# Antibody swaps against an RsaL-like HTH domain-containing protein

The target is an RsaL-like HTH domain-containing protein from Pseudomonadota: MHFENWGNAVKLKIYTGEEVRALRRTLGLNQTEFWAHFQTTQSGGSRYESGREIPDPVQVLLNIALATDAKAAAIFDEFRQFGHPKKRTKTAAGEAA

The starting antibody Fv, with heavy and light chains each numbered sequentially: VH: QVQLQESGPGLVKPSETLSLTCTVSGFLVGDYDWHWVRQAPGKGLEWLGVIGEDGDTDYNTPFTSRLTISVDTSKNQFSLKLSSVTAADTAVYYCARVYYGSFVHWGQGTLVTVSS VL: EIVLTQSPDFQSVTPKEKVTITCRASQSIGTLLHWYQQKPDQSPKLLIKHASTLASGIPSRFSGSGSGTDFTLTINSLEAEDAATYYCQQSLELPFTFGQGTKLEIK

Structure prediction before any mutation:
Amino acid sequence: MHFENWGNAVKLKIYTGEEVRALRRTLGLNQTEFWAHFQTTQSGGSRYESGREIPDPVQVLLNIALATDAKAAAIFDEFRQFGHPKKRTKTAAGEAA
Amino acid sequence: QVQLQESGPGLVKPSETLSLTCTVSGFLVGDYDWHWVRQAPGKGLEWLGVIGEDGDTDYNTPFTSRLTISVDTSKNQFSLKLSSVTAADTAVYYCARVYYGSFVHWGQGTLVTVSS
Amino acid sequence: EIVLTQSPDFQSVTPKEKVTITCRASQSIGTLLHWYQQKPDQSPKLLIKHASTLASGIPSRFSGSGSGTDFTLTINSLEAEDAATYYCQQSLELPFTFGQGTKLEIK
């Protein structure tokens, strides 16, 4: 199950379990060590690496962890707007500036 | 502390199988990934492959048809078999552990000579 | 696969001098570059991880720098015990690859 209405123009890569296993293998981390960074148990991580679909929230975290700095920042900013809406340019008539 | 120690025959005849064992202390062999690296005399280091805690292996491309890495959890060891050896396989063989991409633990290395 | 090319292959140096060794990657590897020291008849020893982080127990005269494709290992004020062969290694992808090595000798 994938995002359909993800915010602005940020496009997420959908990581496969095989790709994540390859990354983990280069890091030399065991499944417990690696998957804990994604709030995922060893057994959950093992199932993802073996082909179980990785849930959308974990995909977002993987994108933040693995994408370019610019893409990771864009994802971060998308979430921040829920509690930190972008400021609007205001007219002097409407408010004290 | 983690210690790694290679063992096996120092001399192997051409066309036969090179077989080495790495004895692990300080860690359970089944809980981590383990690597083999070799170094021909006077030459540089060459990564051979890795076995993960899940038993899956990744081998360097030239060795995919000849190399087998395996684990024996009852002895806390992992092993290397390299079939159909030639003189080009003469090297010091190291077992090793990687952590965040770097080789942080190395065995002492064992020289294997391929000669008639 | 990623090729690492070290320079120079060999260097004869006077104690207390500054030594610079370079490693060039065939493609960008970010900071996923590590340096090892190997003395005769010994296993390699990790010196620098992730381009610039000193490994535990390594003297501060060793330092590393660089990112992308060009990396440098520096020994500030060489000591006699630093005579060794030095290797770089990338960890962006398997197969892990090493540079061909740089041998340092003391004059």
């Amino acid at each position: 199950m994938h995002f359909e209405n993800w915010g602005n123009a940020v496009k997420l890569k959908i990581y496969t379990g095989e790709e994540v296993r390859a990354l983990r293998r280069t890091l030399g981390l065991n499944q417990t060590e690696f998957w804990a960074h994604f709030q995922t148990t060893q057994s959950g991580g093992s199932r993802y690496e073996s082909g179980r679909e990785i849930p959308d929230p974990v995909q977002v975290l993987l994108n933040i962890a693995l994408a370019t700095d610019a893409k990771a920042a864009a994802i971060f900013d998308e979430f921040r707007q829920f509690g930190h809406p972008k400021k609007r340019t205001k007219t002097a008539a409407g408010e004290a500036a | 502390q983690v210690q790694l120690q290679e063992s096996g025959p120092g001399l192997v005849k051409p066309s036969e199988t090179l077989s080495l064992t790495c004895t692990v202390s300080g860690f359970l062999v089944g809980d981590y990934d383990w690597h083999w690296v070799r170094q021909a005399p006077g030459k540089g280091l060459e990564w051979l492959g890795v076995i993960g805690e899940d038993g899956d292996t990744d081998y360097n491309t030239p060795f995919t048809s000849r190399l087998t890495i395996s684990v024996d959890t009852s002895k806390n060891q992992f092993s290397l078999k390299l079939s159909s050896v030639t003189a080009a396989d003469t090297a010091v063989y190291y077992c090793a552990r990687v952590y965040y991409g770097s080789f942080v633990h190395w065995g002492q290395g064992t020289l294997v000579t391929v000669s008639s | 696969e990623i090729v690492l090319t070290q320079s120079p292959d060999f260097q004869s140096v006077t104690p207390k001098e500054k030594v610079t060794i370079t490693c060039r990657a065939s493609q960008s590897i970010g900071t996923l570059l590590h340096w090892y020291q190997q003395k005769p008849d010994q296993s390699p020893k990790l010196l620098i991880k992730h381009a610039s982080t000193l490994a535990s127990g390594i003297p501060s005269r060793f330092s590393g720098s660089g990112s992308g494709t060009d990396f440098t290992l520096t020994i500030n004020s060489l000591e006699a015990e630093d005579a060794a062969t030095y290797y770089c290694q990338q960890s962006l992808e398997l197969p892990f690859t090493f540079g061909q090595g740089t041998k340092l000798e003391i004059k």

All structures and binding effects here are computed predictions, not measurements.

1. What do heavy Asp31Tyr, Glu53His and Val98Ser, with light Leu92Ser, do to the starting design? Result: Computed binding goes down sharply. Originally, the heavy Asp31 backbone hydrogen-bonds to target Asn30, and heavy Glu53 to the target Gln31 backbone. The candidate cannot be placed reliably on the target, and no single swap can be blamed.

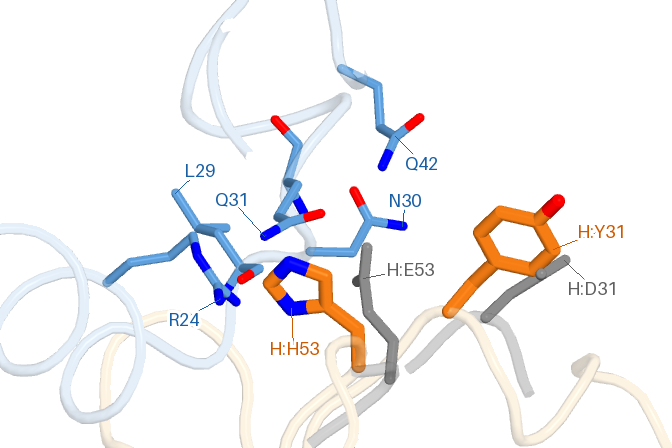
Heavy Glu53His and Asp31Tyr overlaid on the earlier pose near target Asn30 and Gln31, with old side chains gray, new ones orange and target residues blue. Only one of the repeated predictions is pictured each time, with dashes for its possible hydrogen bonds; the text counts only contacts that most of the models share.

2. How do heavy Tyr32Trp and Tyr100Ile fare? Result: The candidate ranks far worse than the start. Heavy Tyr100 in CDR-H3 lies against target Leu29, while heavy Tyr32 grazes target Asn30 and Glu33. Either change of shape might spoil the fit, but the new pose is uncertain.

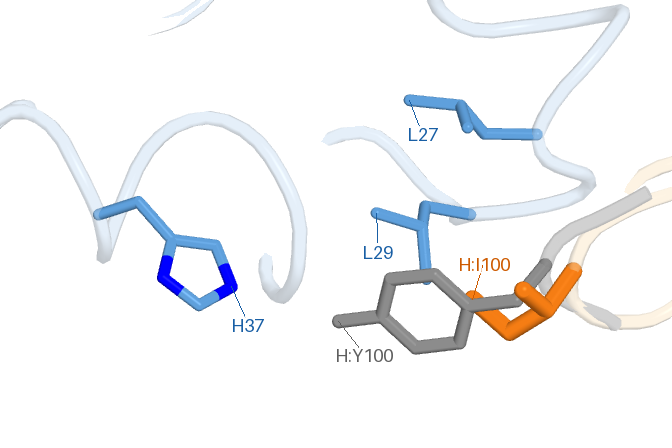
Heavy Tyr100Ile beside target Leu27, Leu29 and His37.

3. What about heavy Asp58Thr with light Ile29Val? Result: Predicted affinity is higher, making this the best design so far. Heavy position 58 trades a salt bridge with target Arg25 for a faint touch, and light position 29 has no stable target contact either way. These contacts do not explain the gain.

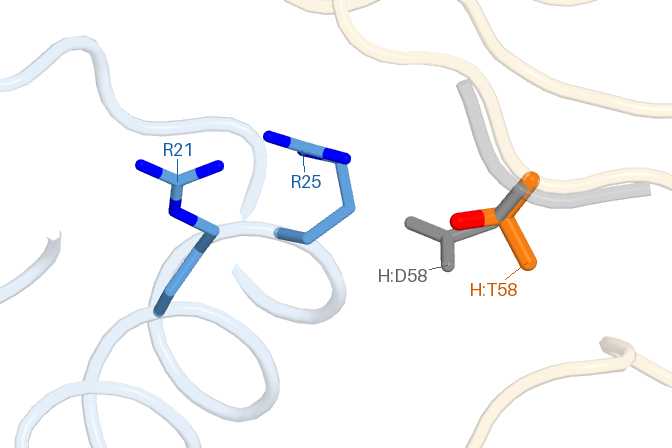
Heavy Asp58Thr near target Arg21 and Arg25.

4. What does heavy Glu53Asp do in CDR-H2? Result: Computed binding goes up, and the swap is kept. The shorter acid still bridges to target Arg24 and rests on Asn30, adding a salt bridge to Arg25 and a hydrogen bond to the Gln31 backbone. Heavy Asp54 also gains a bridge to target Arg24. This richer network probably outweighs a hydrogen bond lost between heavy Tyr100 and target His37.

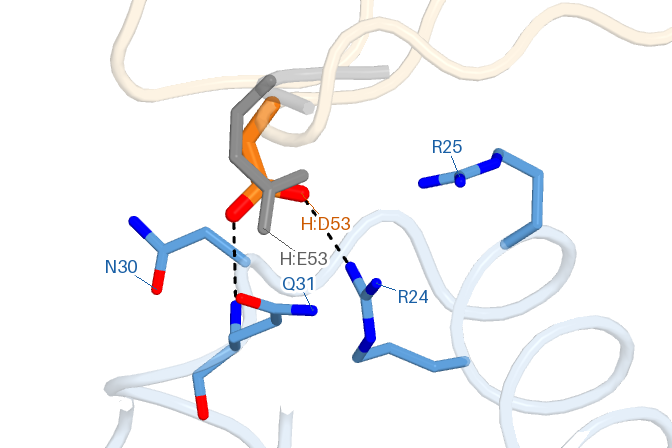
Heavy Glu53Asp among target Arg24, Arg25, Asn30 and Gln31.

5. What follows from heavy Asp33Glu and Ser102Ala? Result: The candidate is expected to be a stronger binder, and both swaps carry forward. Heavy position 33 in CDR-H1 now bridges to target Arg24 as well as Arg25 and presses against Arg25 and Gly28, although heavy Asp53 loses its Arg25 bridge. Longer reach may help, but heavy Ser102Ala could contribute despite lacking lasting target contact.

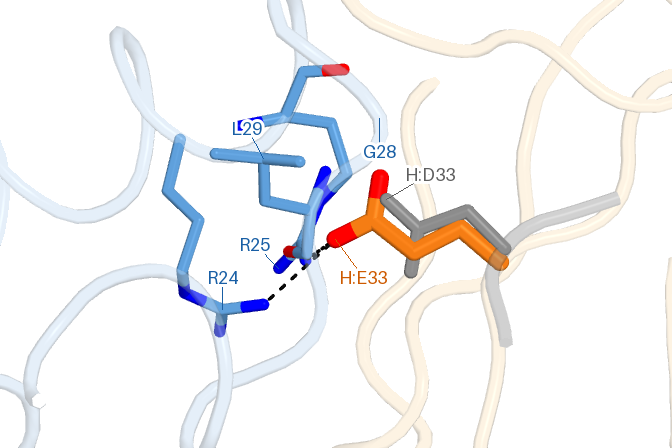
Heavy Asp33Glu with target Arg24, Arg25 and Gly28.

6. How do light Ser91Thr and Leu92Ser affect the design? Result: Predicted affinity is much lower than for the best design so far. Both CDR-L3 positions only brush target Thr26, before and after, so direct contacts leave the drop unexplained.

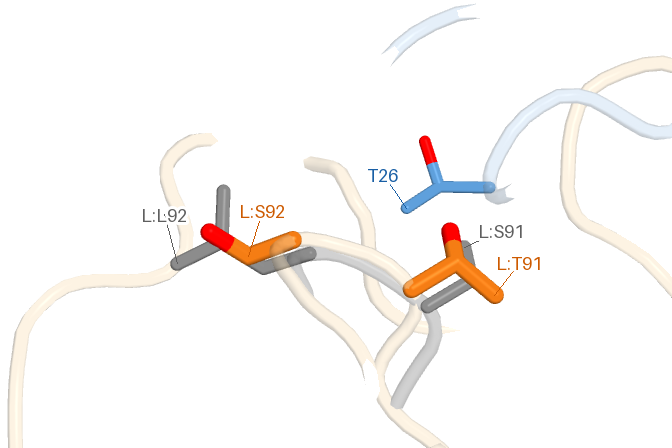
Light Ser91Thr and Leu92Ser near target Thr26.

7. What happens with heavy Arg97Thr and light Phe96Leu? Result: The pair is computed to be strongly unfavorable. It removes the light-chain ring resting on target Thr26 and a heavy-chain positive charge near target Glu33. Either loss could matter, and no dependable pose emerges.

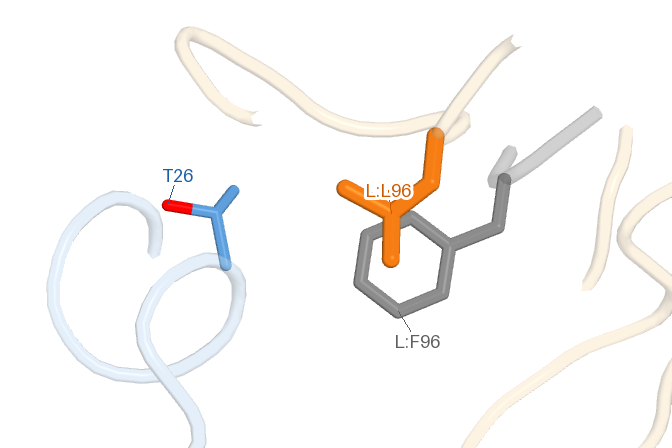
Light Phe96Leu beside target Thr26.

8. Where do heavy Asp53Asn and Asp56Trp leave the design? Result: It ranks far worse. Heavy Asn53 stays against target Asn30 but loses the Arg24 salt bridge and Gln31 hydrogen bond. Heavy Trp56 replaces a bridge to target Arg25 with a backbone hydrogen bond and packing against Arg21 and Arg25. Those contacts seem a poor substitute for two negative charges.

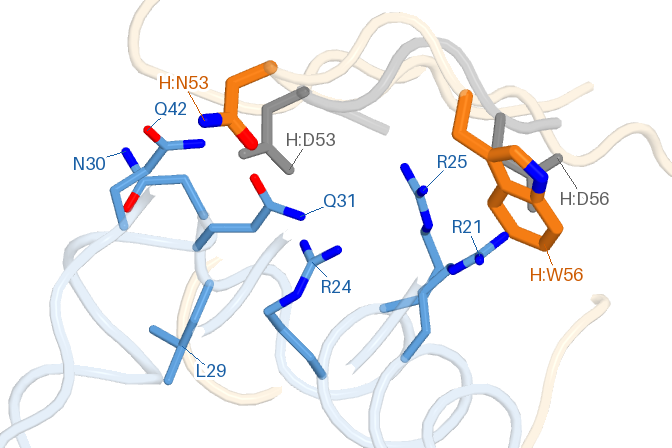
Heavy Asp53Asn and Asp56Trp with target Arg21, Arg24, Arg25 and Asn30.

9. What does heavy Glu33Pro do? Result: Computed binding is about the same, and the swap is set aside. Proline gives up salt bridges to target Arg24 and Arg25 and sits against Gly28 and Leu29, while heavy Tyr32 settles onto target Asn30. Packing along this target loop apparently offsets the lost charge.

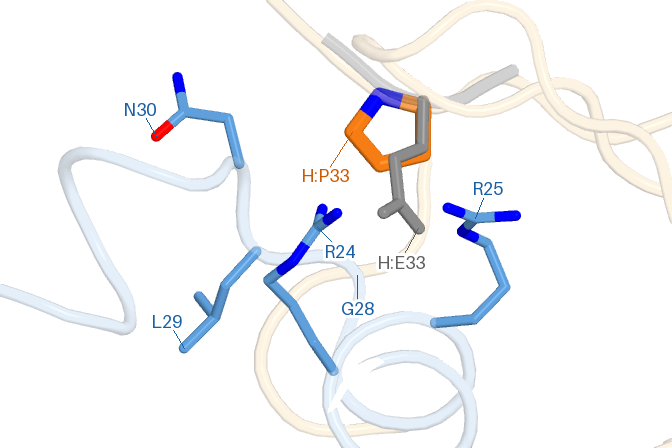
Heavy Glu33Pro near target Arg24, Arg25, Gly28 and Leu29.

10. How do heavy Gly52Thr, Asp54Leu, Asp56Tyr and Tyr99Leu fare? Result: A much weaker binder is expected. Gone are two acids that paired with the target's Arg24 and Arg25 patch, and a ring that lay on target Leu29. With no trustworthy pose, any replacement contacts are unknown.

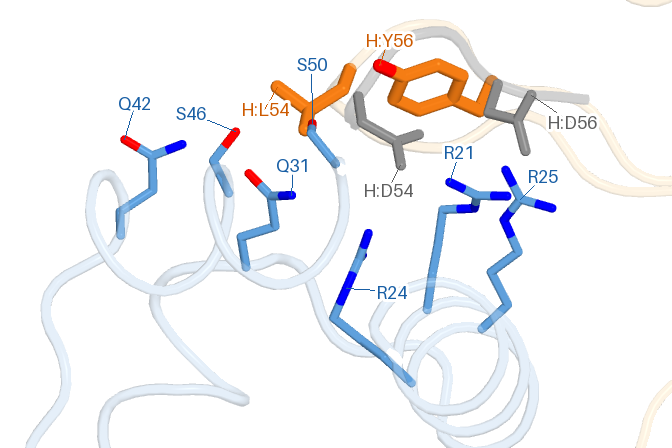
Heavy Asp54Leu and Asp56Tyr near target Arg21, Arg24 and Arg25.

11. What about light Glu93Gly? Result: Predicted affinity is essentially unchanged, and the swap is not kept. Both residues merely graze target Thr26, suggesting that this side chain adds little.

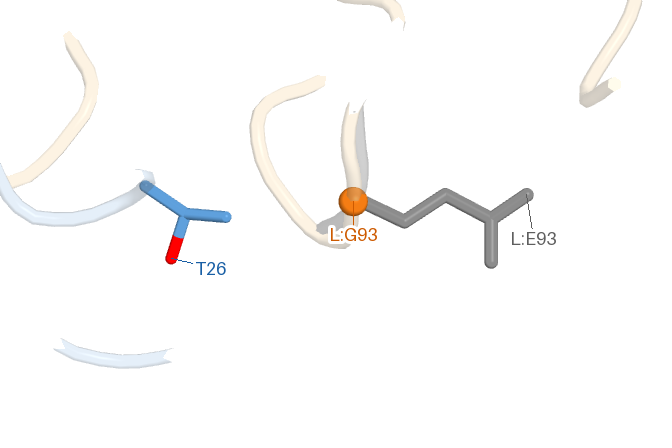
Light Glu93Gly beside target Thr26.

12. What comes of heavy Asp54Thr with light Leu92Phe? Result: Computed binding goes down. Heavy position 54 loses its bridges to target Arg24 and Arg25, while light position 92 still just brushes target Thr26. The lost bridges plausibly cost more than is saved by removing an acid near target Glu49, though neither swap is tested alone.

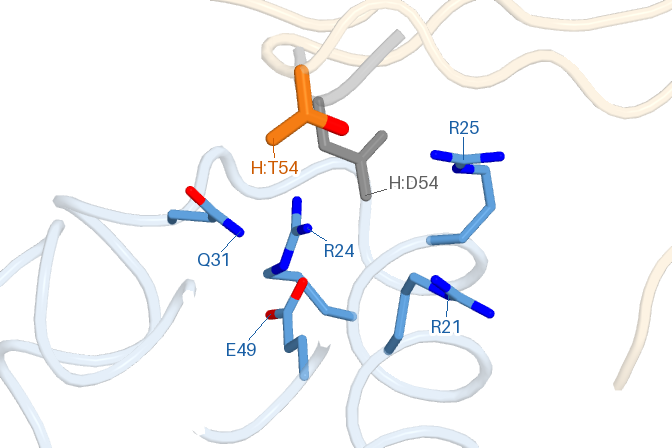
Heavy Asp54Thr with target Arg24, Arg25 and Glu49.

13. What is the effect of light Thr31Asp? Result: The candidate ranks about level with the best design so far, which stays in place. Neither residue at this CDR-L1 position makes sustained contact with the target.

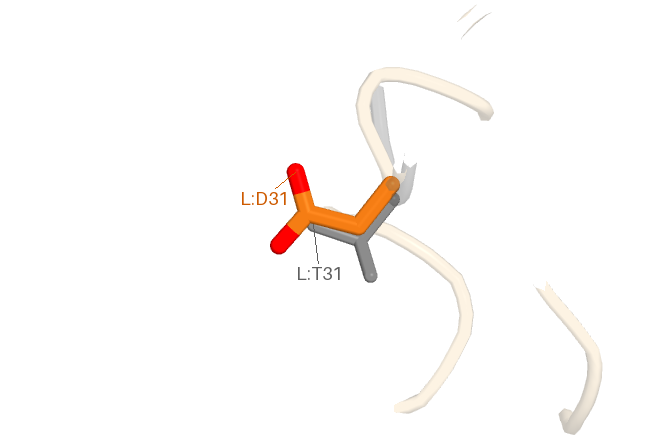
Light Thr31Asp, with no target residue close enough to draw.

14. What happens with heavy Asp53Tyr and Asp54Ser? Result: Predicted affinity is far lower. Their salt bridges to the target's arginines vanish, leaving heavy Tyr53 hydrogen-bonded to target Gln42 and heavy Ser54 without a regular partner. Heavy Gly101 also loses its backbone bond to target Leu27, suggesting a disturbance beyond CDR-H2.

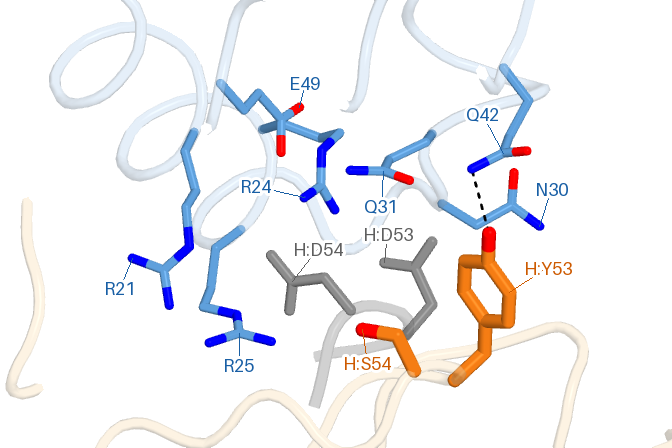
Heavy Asp53Tyr and Asp54Ser near target Arg24, Arg25 and Gln42.

15. How do heavy Asp56Lys and Tyr100Phe fare? Result: The pair is computed to be unfavorable. Heavy position 56 loses its bridge to target Arg25 and brings a positive charge close to target Arg21. Heavy Phe100 preserves the contacts with target Leu27 and Leu29 and leans on His37, so the charge reversal is the likelier cause.

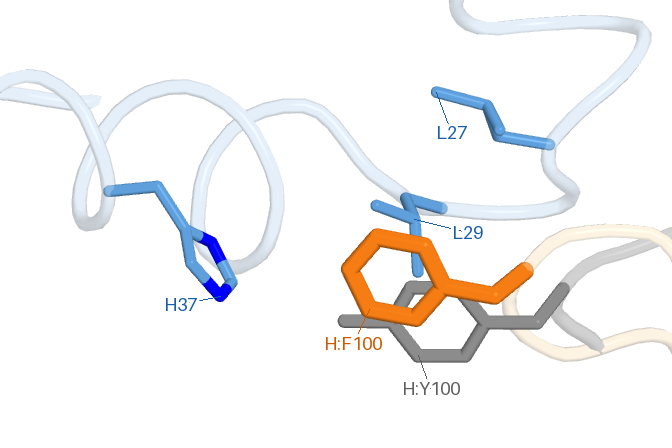
Heavy Tyr100Phe beside target Leu27, Leu29 and His37.

16. What do heavy Val50Asp, Asp54His, Asp56Trp and Tyr100Met do together? Result: Computed binding goes down steeply. The first three original residues all contact target Arg25, two through salt bridges, and the fourth rests on target Leu29. The new complex is too uncertain to show which loss matters.

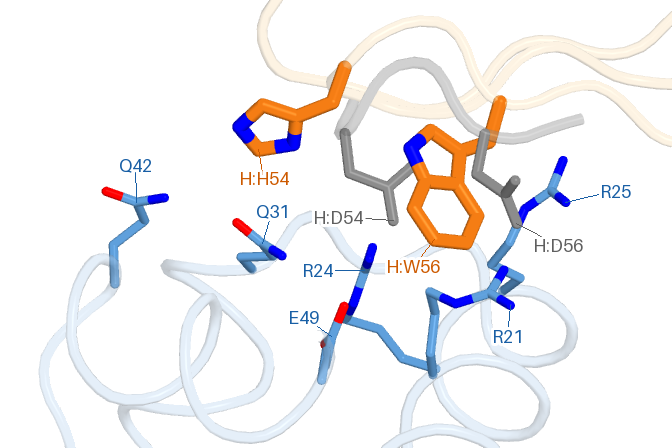
Heavy Asp54His and Asp56Trp near target Arg21, Arg24 and Arg25.

17. What about heavy Glu33Pro and His35Phe with light Thr31Asp and Pro95Ala? Result: The candidate ranks better, and all four swaps are kept. Heavy position 33 exchanges its salt bridges for packing along target Gly28, Leu29 and Asn30. Heavy Phe35 newly grazes target Arg25 and Gly28, and heavy Arg97 gains a bridge to target Glu33. Neither light position engages the target. Heavy Glu33Pro and light Thr31Asp are each neutral alone, so the gain presumably needs the other swaps or the combination.

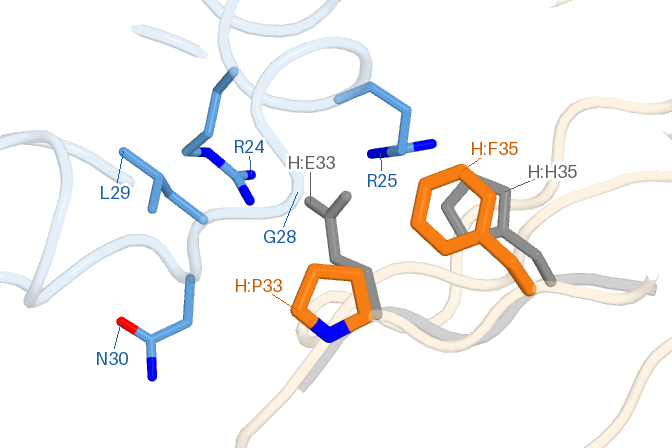
Heavy Glu33Pro and His35Phe with target Arg25, Gly28, Leu29 and Asn30.

18. What follows from heavy Val50Gln, Asp53Lys and Gly101Asn with light Phe96Leu? Result: The candidate is expected to be a far weaker binder. Lysine replaces an acid paired with target Arg24, and the other swaps alter residues touching target Arg25, Thr26 and Leu27. Charge repulsion may contribute, but the pose is unreliable.

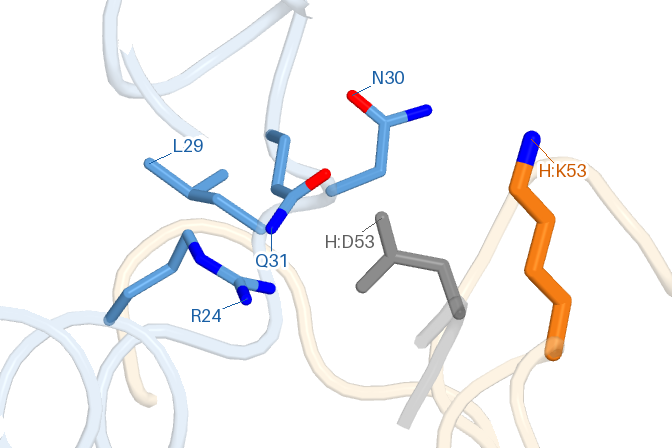
Heavy Asp53Lys overlaid on the earlier pose near target Arg24, Asn30 and Gln31.

Candidate 17 is the best overall, ranking far better than the start with a confidently predicted interface: VH: QVQLQESGPGLVKPSETLSLTCTVSGFLVGDYPWFWVRQAPGKGLEWLGVIGDDGDTTYNTPFTSRLTISVDTSKNQFSLKLSSVTAADTAVYYCARVYYGAFVHWGQGTLVTVSS VL: EIVLTQSPDFQSVTPKEKVTITCRASQSVGDLLHWYQQKPDQSPKLLIKHASTLASGIPSRFSGSGSGTDFTLTINSLEAEDAATYYCQQSLELAFTFGQGTKLEIK

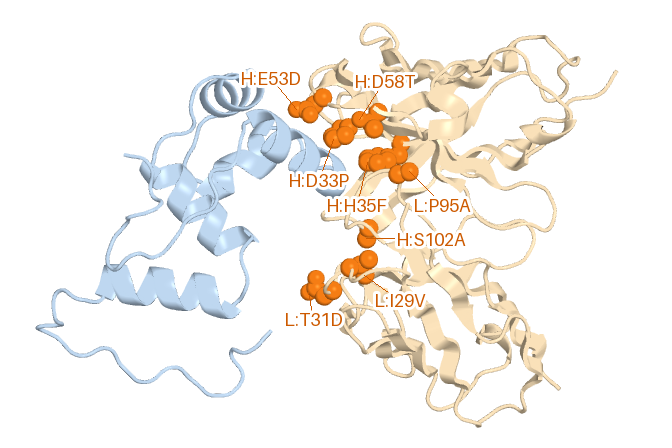
The final complex, with the target pale blue, the binder pale orange and side chains that differ from the start as orange spheres.

What does this target want from a binder? The predictions favor acids in CDR-H2 facing the target helix that bears Arg21, Arg24 and Arg25. Aspartates at heavy 53, 54 and 56 fill that role, and at 53 aspartate outranks glutamate. Some salt bridges are dispensable: heavy 58 accepts threonine, and heavy 33 accepts a proline lying along the target loop from Gly28 to Asn30.

The favored design also sets heavy Tyr99 and Tyr100 against target Leu29, with backbone hydrogen bonds from heavy Tyr100 and Gly101 to target Leu27. Nonpolar heavy Val50 and light Leu94 meet target Arg25, light Phe96 covers target Thr26, and heavy Arg97 pairs with target Glu33.

The predictions disfavor neutral or positive replacements at heavy 53, 54 and 56. They also argue against removing the rings at heavy 99, heavy 100 or light 96, or replacing light Leu92. All of these warnings come from combined swaps, so the cost of each one alone remains uncertain.